# Side-chain substitutions in a minibinder against YxlF

The site on YxlF, a putative ABC transporter ATP-binding protein from Eubacteriales, posed a problem of mixed chemistry. Aromatic and aliphatic side chains lay among charged groups and exposed loop backbone, so a binder had to cover nonpolar surface without stranding polar atoms away from water. All structures and effects described here came from computational prediction, not measurement, and real binding may differ.

Target sequence: MSSEAILRFENISKNINRTEILKNINFEVERGEVVGIIGKNGSGKTTLLKLASGLSYPTKGEIYFFDKKLEPGFVGRLPQNIGVLIETPSFISNLSGFDNLYYLSKIRNIISKDDITEIIEKVGLDSNNKNPFKTYSLGMKQRLGIAQAIMENPDLILFDEPTNALDDTGVEIFANIISEYKQKGKSFILVSHNMDEIKLFCDKVYKIDNYTLKLQDKI

Starting minibinder, 66 residues: MTKKEIIKALKVLKDEGKRKFDKYVKEWKEKEAKGEPEFNMRDAYGSVNDNHMRAFIAVEILEAEL

Folding the sequences together gives this model.
Amino acid sequence: MSSEAILRFENISKNINRTEILKNINFEVERGEVVGIIGKNGSGKTTLLKLASGLSYPTKGEIYFFDKKLEPGFVGRLPQNIGVLIETPSFISNLSGFDNLYYLSKIRNIISKDDITEIIEKVGLDSNNKNPFKTYSLGMKQRLGIAQAIMENPDLILFDEPTNALDDTGVEIFANIISEYKQKGKSFILVSHNMDEIKLFCDKVYKIDNYTLKLQDKI
Amino acid sequence: MTKKEIIKALKVLKDEGKRKFDKYVKEWKEKEAKGEPEFNMRDAYGSVNDNHMRAFIAVEILEAEL
């Protein structure tokens, strides 16, 4: 096992339209670690996740994934295998949940139809449901997003408020997924406003406040 | 499903992402013309999500194989 972090932010700043969003952010995620991010809405939590996934470029600083510089915006290449549930996931409205995951899986083409069936059932959805995604409840849409984020066995998974639309059963399913994947050595960044979830899941917690990120002393 | 059918399905996401990307670029260029900061292509990537990016890449790869 490498002693080095799986993800590292070095002196990261992000401005959008001259508006400062994040200022001089330094933090890392170790292999097998669950890192929590808390903060007010609009404090930059989503921007931080987009930077970690390569969907956004830093204004200053560097991000490293497995000790290699993370290069956002790849054309003609596969993106890094980082699992992502950021904001409302975009799926094809007229296709089933299964078909959505199947077509997205063809990008890397490293999982089977059986794997997709299994992951849909793991998040508490019916893999035989032929109904279009547009008919899904908000909770079902969230579960499909969780399934998509983990289906290709990424080593790093980024979750933006993953339990927000889930009932008690869905939260329990999510908790079991976190526990299982952590035992397999997977790492997470979890954005949540629910302190009970933060205490339950996270090994360490940062708070975004006033454009900066501060490690919290107690979970 | 045939390769063409897969490409057609993924193009729904690609086209959605392209509309969001193009809208962001257009709005930014209008602001730049009014003396606001220069357009930054790197910020435009933030206007789309992961599935949009995946669809852009996948359609490009699959079409090249035709």

Each variant was built on the best design available at that point, called the working design, and compared with it. All substitutions were in the binder.

## 1. M1L/D43W

M1L/D43W was predicted to weaken binding to the target. In the starting design, the binder's N-terminal M1 rested against target Y103, and D43, in binder helix 2, formed a salt bridge with target K14. Leucine kept the terminus hydrophobic, whereas tryptophan replaced a small carboxylate with a bulky neutral ring. Loss of the charge pair was a plausible cause, but the variant could not be placed reliably on the target and the two substitutions were not separated. Neither was kept.

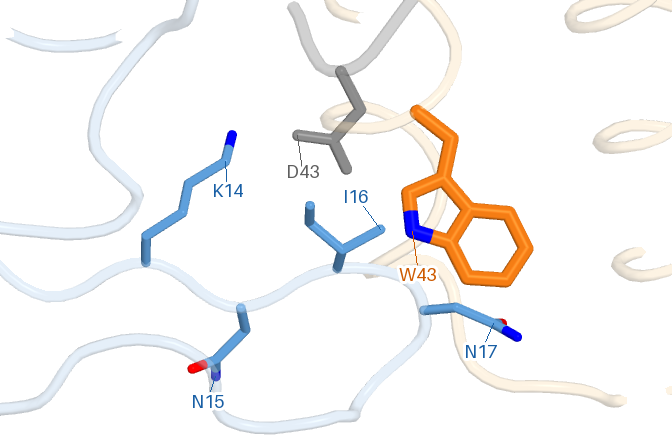
D43W near target K14, N15, I16 and N17, with the variant laid onto the earlier pose (old side chain gray, new side chain orange, target residues blue). Here and below, any dashes link polar atoms that lie close in one sampled model; the text follows the consensus of the predictions, so the two can differ.

## 2. E36I/D43S

In the predictions, the E36I/D43S variant looked like a worse binder than the working design, and it was dropped. Binder E36 lay in a loop and had no consistent partner on the target. Serine at binder position 43 was small and polar but lacked the charge to pair with target K14. No dependable complex emerged, although a decline with serine as well as tryptophan suggested that charge mattered more than size here.

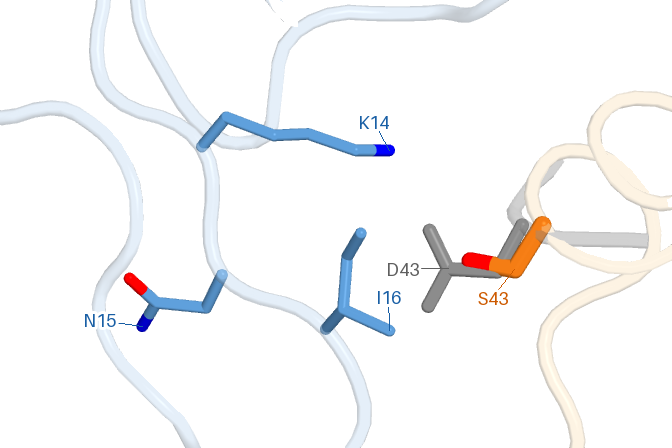
D43S beside target K14, N15 and I16.

## 3. N51Y/H52S

In the case of N51Y/H52S, modelled binding got much worse. Both original residues, near the start of binder helix 3, engaged target S90. Binder N51 hydrogen-bonded to its backbone while touching target L104, and binder H52 both lay against S90 and hydrogen-bonded to it. Tyrosine may have been too large for the first role, or serine too short for the second. The new contacts could not be resolved, and the working design was retained.

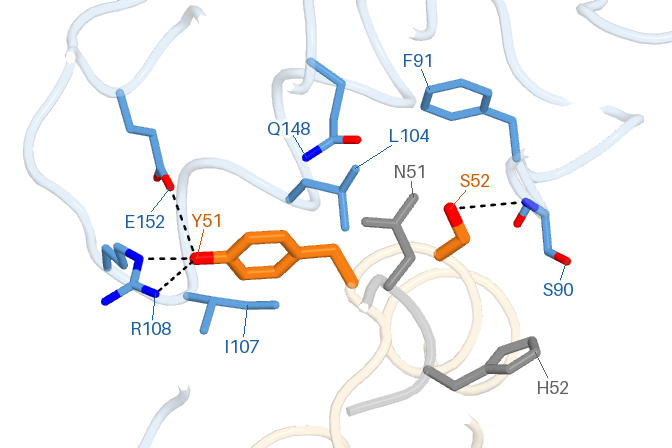
N51Y/H52S with target residues including S90, F91, L104 and Q148.

## 4. W28Y/R54D

Relative to the working design, W28Y/R54D was computed to strongly disfavor complex formation, and it was rejected. W28, in binder helix 1, had leaned on target N17. R54, in binder helix 3, had hydrogen-bonded to the backbone of target L104 and paired with target E152, despite the nearby positive charge of target R108. Tyrosine preserved an aromatic ring, but aspartate reversed the charge and shortened the reach of arginine. R54D was therefore the likelier cause, although there was no trustworthy bound structure to confirm it.

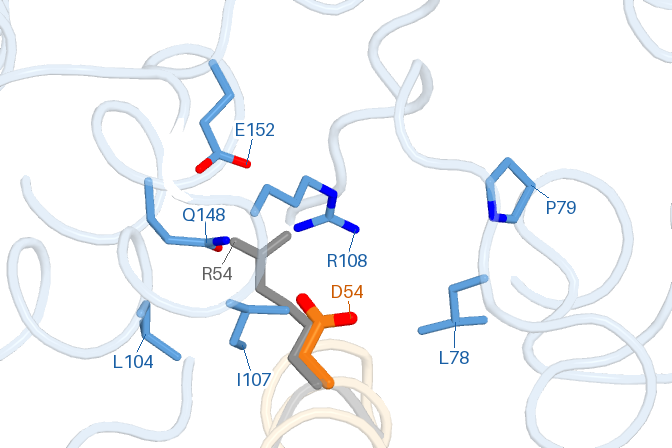
R54D with target residues including L104, R108 and E152.

## 5. L13N/A58L

In the presence of L13N/A58L, predicted binding appeared essentially unaffected. L13, in binder helix 1, had covered target F91 and I92, whereas asparagine found no lasting contact. In binder helix 3, A58 had reached only target I107, and the larger leucine also met target Y103 and L104.

The binder shifted as well. Its M1 moved from target Y103 to N94 and L95, its A9 left target Y103, and its L10 replaced its V12 against target I92. New hydrophobic contact at position 58 may have offset the loss at position 13. With no net advantage, the pair was not carried forward.

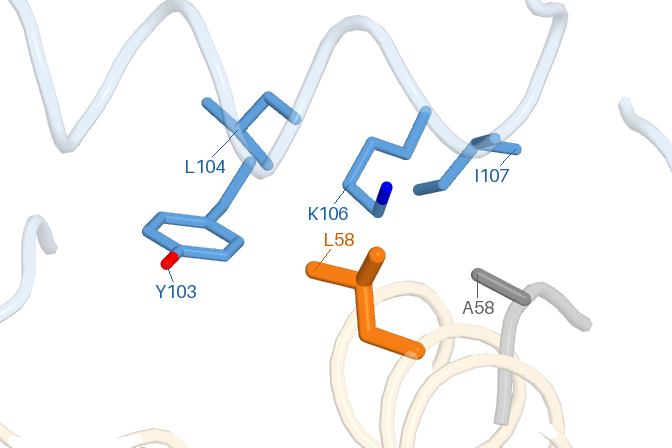
A58L against target Y103, L104, K106 and I107.

## 6. L13D/R54H

With L13D/R54H introduced, the expected affinity for the target fell sharply. Aspartate put a charge where binder L13 had met the nonpolar target residues F91 and I92. Histidine, shorter than arginine and mostly neutral, was unlikely to preserve the salt bridge from binder position 54 to target E152. Either change could have been responsible, and the binding geometry remained uncertain. Both were discarded.

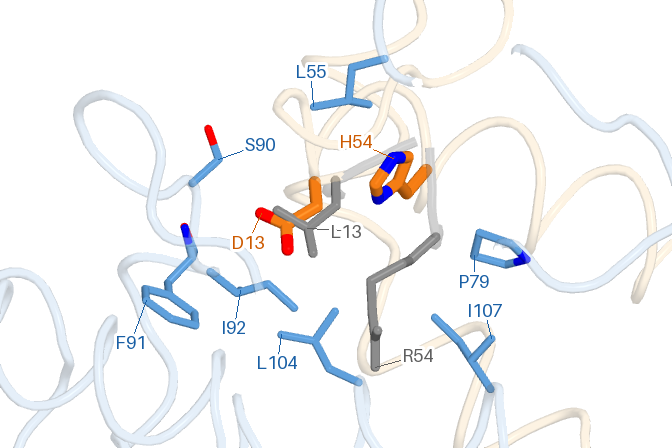
L13D/R54H laid onto the earlier pose, with target residues including P79, F91, I92 and L104.

## 7. E36D/D43N

E36D/D43N was predicted to weaken binding and was not adopted. E36D retained the charge of a binder loop residue with no regular target contact, while D43N kept nearly the shape of the side chain facing target K14 but neutralized it. Although the complex could not be modelled with confidence, this conservative pair gave the clearest indication that the salt bridge mattered. Bulky, small and similarly shaped neutral replacements had all accompanied a decline.

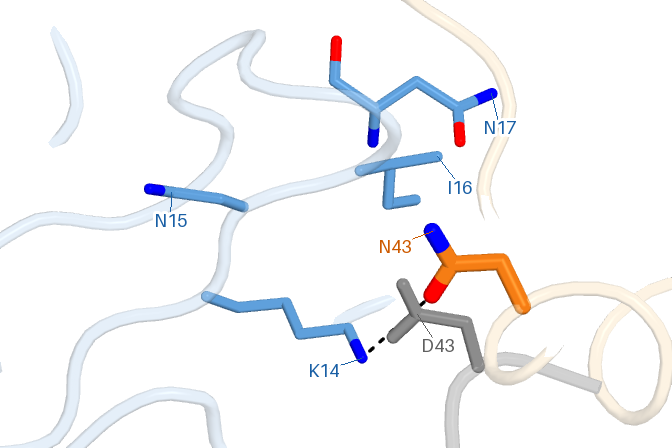
D43N beside target K14, N15, I16 and N17.

## 8. L13N/P37D

The L13N/P37D variant looked, by computation, like a far worse binder than the working design, and it was set aside. It removed the leucine facing target F91 and I92 together with the binder loop proline that touched target N17, and it yielded no well-defined complex. L13N had been tolerated alongside A58L, so either that partner had compensated for it or a charged residue at binder position 37 carried its own cost.

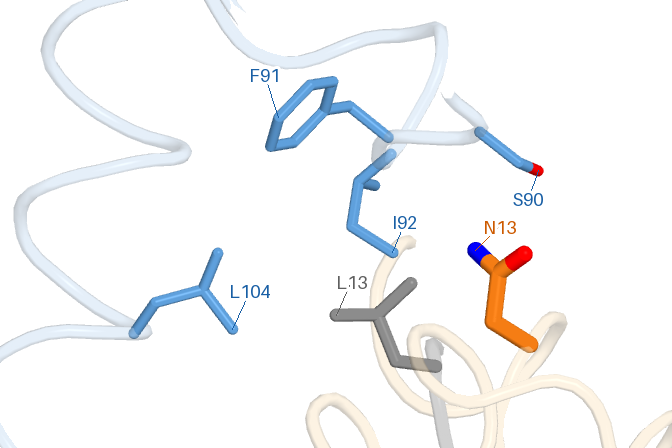
L13N near target S90, F91, I92 and L104.

## 9. I61E

For I61E, predicted binding got much better. Isoleucine in binder helix 3 had only grazed target L78, and glutamate made similarly marginal contact with target R77. Elsewhere, binder Y45 and F56 gained contact with target F74, binder M53 reached target L78, and binder R54 no longer sat close to the like charge of target R108.

Exchanging a little-used hydrophobic group for a carboxylate near an arginine may have helped seat the binder along this target loop, though the direct contact alone did not explain so large a gain. I61E entered the working design.

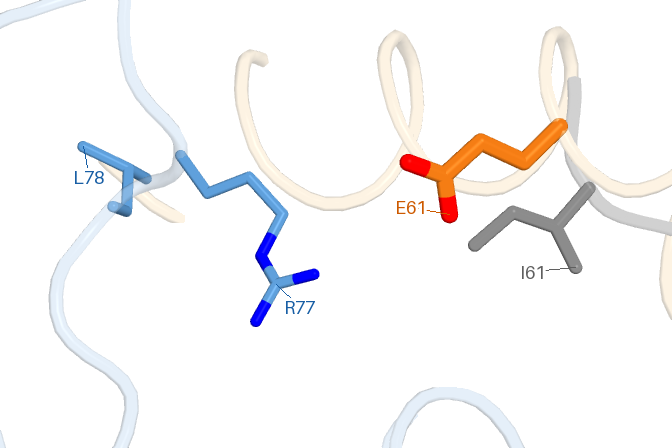
I61E beside target R77 and L78.

## 10. Y45V

Relative to the new working design, Y45V seemed in the prediction to strongly disfavor complex formation. Y45, in binder helix 2, had spanned target Y57 and F74, whereas valine touched only F74. A small β-branched side chain offers less surface than an aromatic ring and is a modest helix former, and either property may have contributed. Tyrosine was retained.

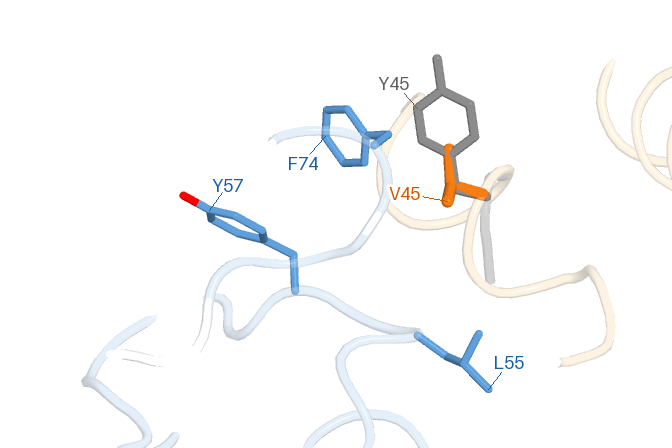
Y45V with target L55, Y57 and F74.

## 11. P37I/H52E

In the presence of P37I/H52E, modelled binding appeared enhanced. Binder P37 had by then touched target N17 and R18, and isoleucine kept only N17. Glutamate at binder position 52 preserved both the hydrogen bond and the close contact that histidine had made with target S90. Binder L13 gained target L104, while binder N49 traded its hydrogen bond to target S90 for one to the backbone of target T88 and settled against S90.

Contacts at the substituted positions did not account for the gain, which may have arisen from these adjustments. Both substitutions were carried forward with I61E.

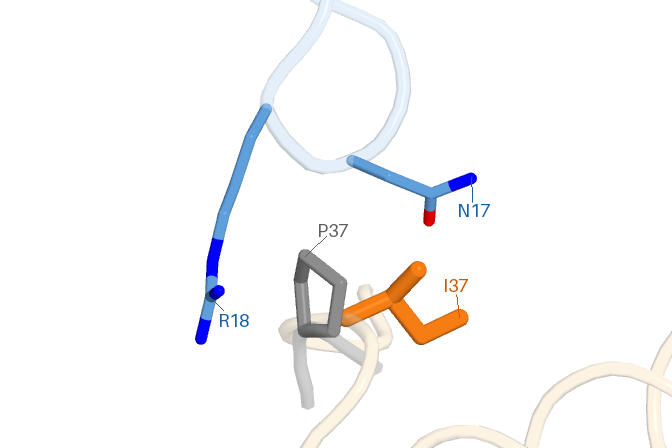
P37I beside target N17 and R18.

## 12. I6L/F56W

With I6L/F56W introduced, the computed affinity rose. In binder helix 1, I6 had touched target K106, and leucine added target Y103. In binder helix 3, F56 no longer held a consistent contact, whereas the larger tryptophan reached target F74. Binder R54 gained a hydrogen bond to the backbone of target I82.

Binder N51 lost contact with target L104, and binder Y45 with target Y57, suggesting that Y57 alone did not explain the cost of Y45V. Better coverage of target aromatic rings plausibly outweighed these losses, though neither substitution could be credited separately. Both joined the working design.

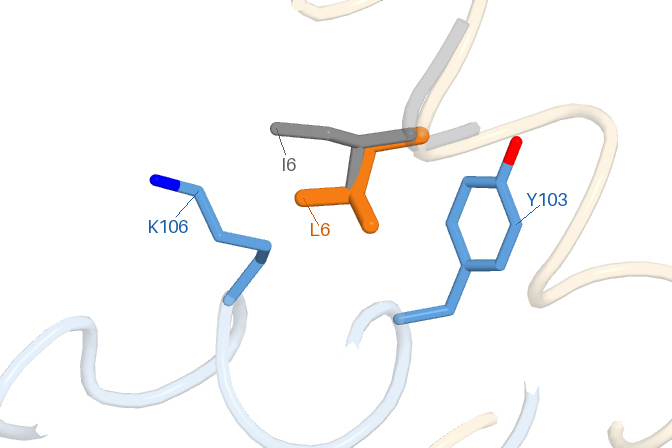
I6L against target Y103 and K106.

## 13. F39D/N51D

F39D/N51D was predicted to weaken binding. Binder loop residue F39 had brushed target N17, and aspartate there made no persistent contact. Binder D51 kept the hydrogen bond to the backbone of target S90, added one to that of F91 and touched target P89. Other contacts also appeared, including a bond from the backbone of binder E36 to target R18, but binder W28 and I37 both left target N17.

The loop may have needed phenylalanine for support, or desolvating a carboxylate at position 51 may have cost more than the added bonds returned. The pair was not kept.

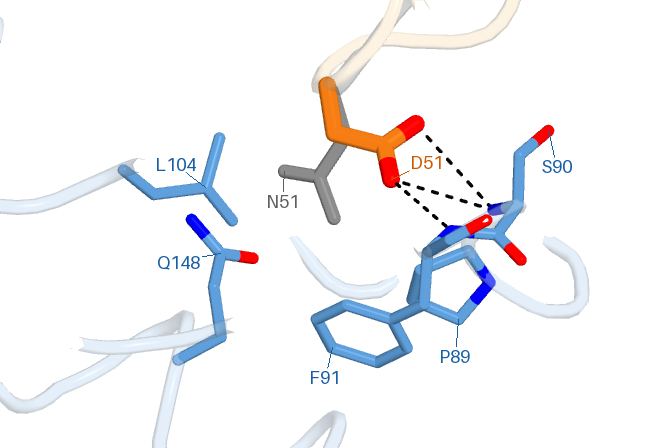
N51D with target P89, S90, F91, L104 and Q148.

## 14. L13Y/R54V

As modelled, the L13Y/R54V variant looked like a much worse binder than the working design, and it was rejected. Binder Y13 kept target I92 and lost F91, while reaching target L104 and hydrogen-bonding to target N100. Binder R54 had by this stage lain along target L78 and bonded to the backbone of target P79 and I82. Valine, whose side chain cannot form such bonds, touched only target I107. Binder M1 and L6 also lost contacts with the target helix bearing Y103. Loss of the arginine was a plausible cause, consistent with the R54D and R54H variants, but it was never tested alone.

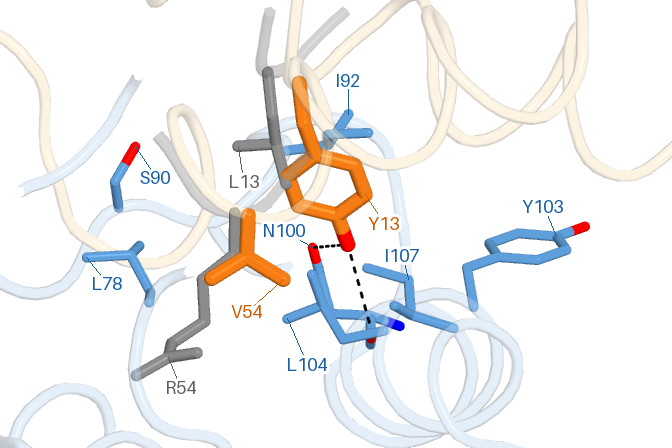
L13Y/R54V with target residues including L78, I92, N100, L104 and I107.

## 15. L13Q/E61W

When it came to L13Q/E61W, expected binding got far worse. Binder Q13 still met target F91 and I92, adding target Y103 and a hydrogen bond to the backbone of target S90. Binder E61 now formed a salt bridge with target R77 in the working design, and tryptophan kept the contact without the charge pairing. Binder M1 also lost target K106. The missing salt bridge fitted the earlier benefit of I61E, although placing an amide among nonpolar groups may have added a penalty. Neither substitution was retained.

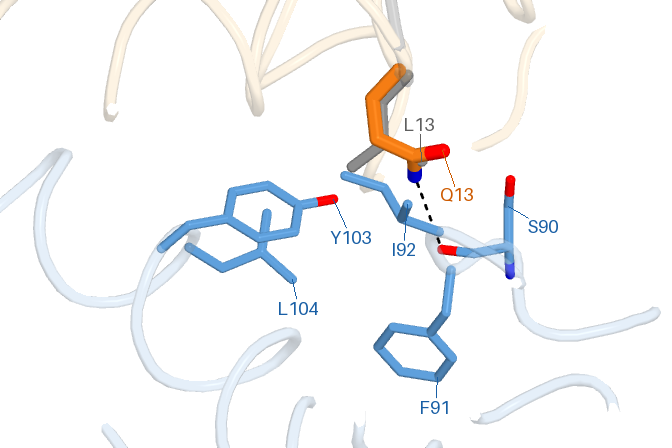
L13Q among target S90, F91, I92, Y103 and L104.

## 16. D50Y/A55L

Relative to the working design, D50Y/A55L was predicted to strongly disfavor complex formation, and it was discarded. Both substitutions enlarged side chains in binder helix 3. Binder D50 had touched target L55 and V84, to which tyrosine added target S53 and L78. Binder A55 had scarcely reached target I107, whereas leucine met target L104.

Binder R54 regained a salt bridge with target E152 but lost target L78 and its bond to the P79 backbone, and binder M1 lost target K106. The extra bulk may have displaced interactions worth more than those it created.

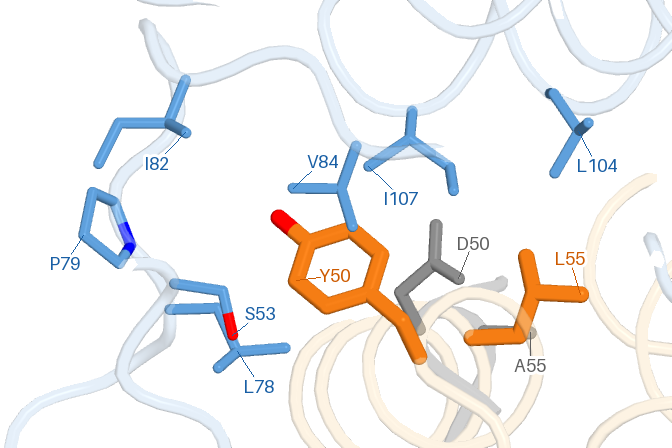
D50Y/A55L with target residues including S53, L78, P79, V84 and L104.

## The final design and the preferences of the site

The best design was variant 12, which carried I6L/P37I/H52E/F56W/I61E. It was predicted to bind far better than the starting design, and its interface was modelled with confidence.

Final sequence: MTKKELIKALKVLKDEGKRKFDKYVKEWKEKEAKGEIEFNMRDAYGSVNDNEMRAWIAVEELEAEL

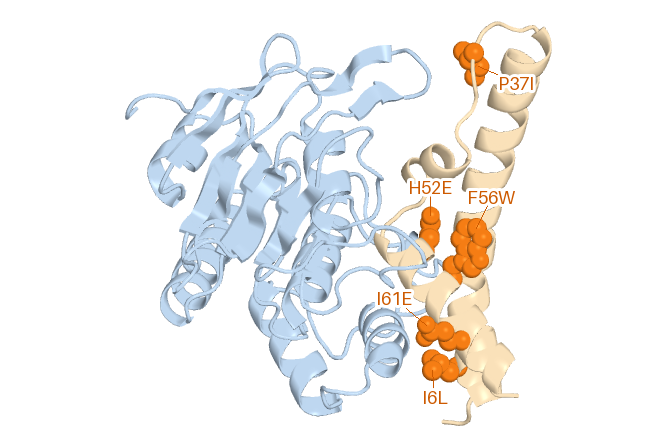
The whole final complex, with the target pale blue, the binder pale orange and side chains that differ from the start as orange spheres.

The predictions favored hydrophobic coverage of two target regions. Binder M1, L6, A9, L10 and A58 met the target helix bearing Y103 and I107, with binder V12 and L13 on the neighboring target I92. Binder Y45, M53, W56 and I57 gathered around target F74. Among polar groups, the predictions favored carboxylates at binder positions 43 and 61, facing target K14 and R77, and a long hydrogen-bond donor, arginine, at binder position 54. Binder N49, N51 and E52 supplied hydrogen bonds to the target loop around S90.

Only the preferences for glutamate over isoleucine at binder position 61 and tyrosine over valine at 45 rested on single substitutions. The paired variants suggested avoiding neutral residues at binder position 43, shorter replacements for R54, aspartate at 37 or at 39 and 51 together, and added bulk around 50, 51 and 55. Polar replacements for binder L13 were tolerated only in the variant that also carried A58L. Overall, the predictions favored matched charges and well-fitted nonpolar side chains over simply adding contacts.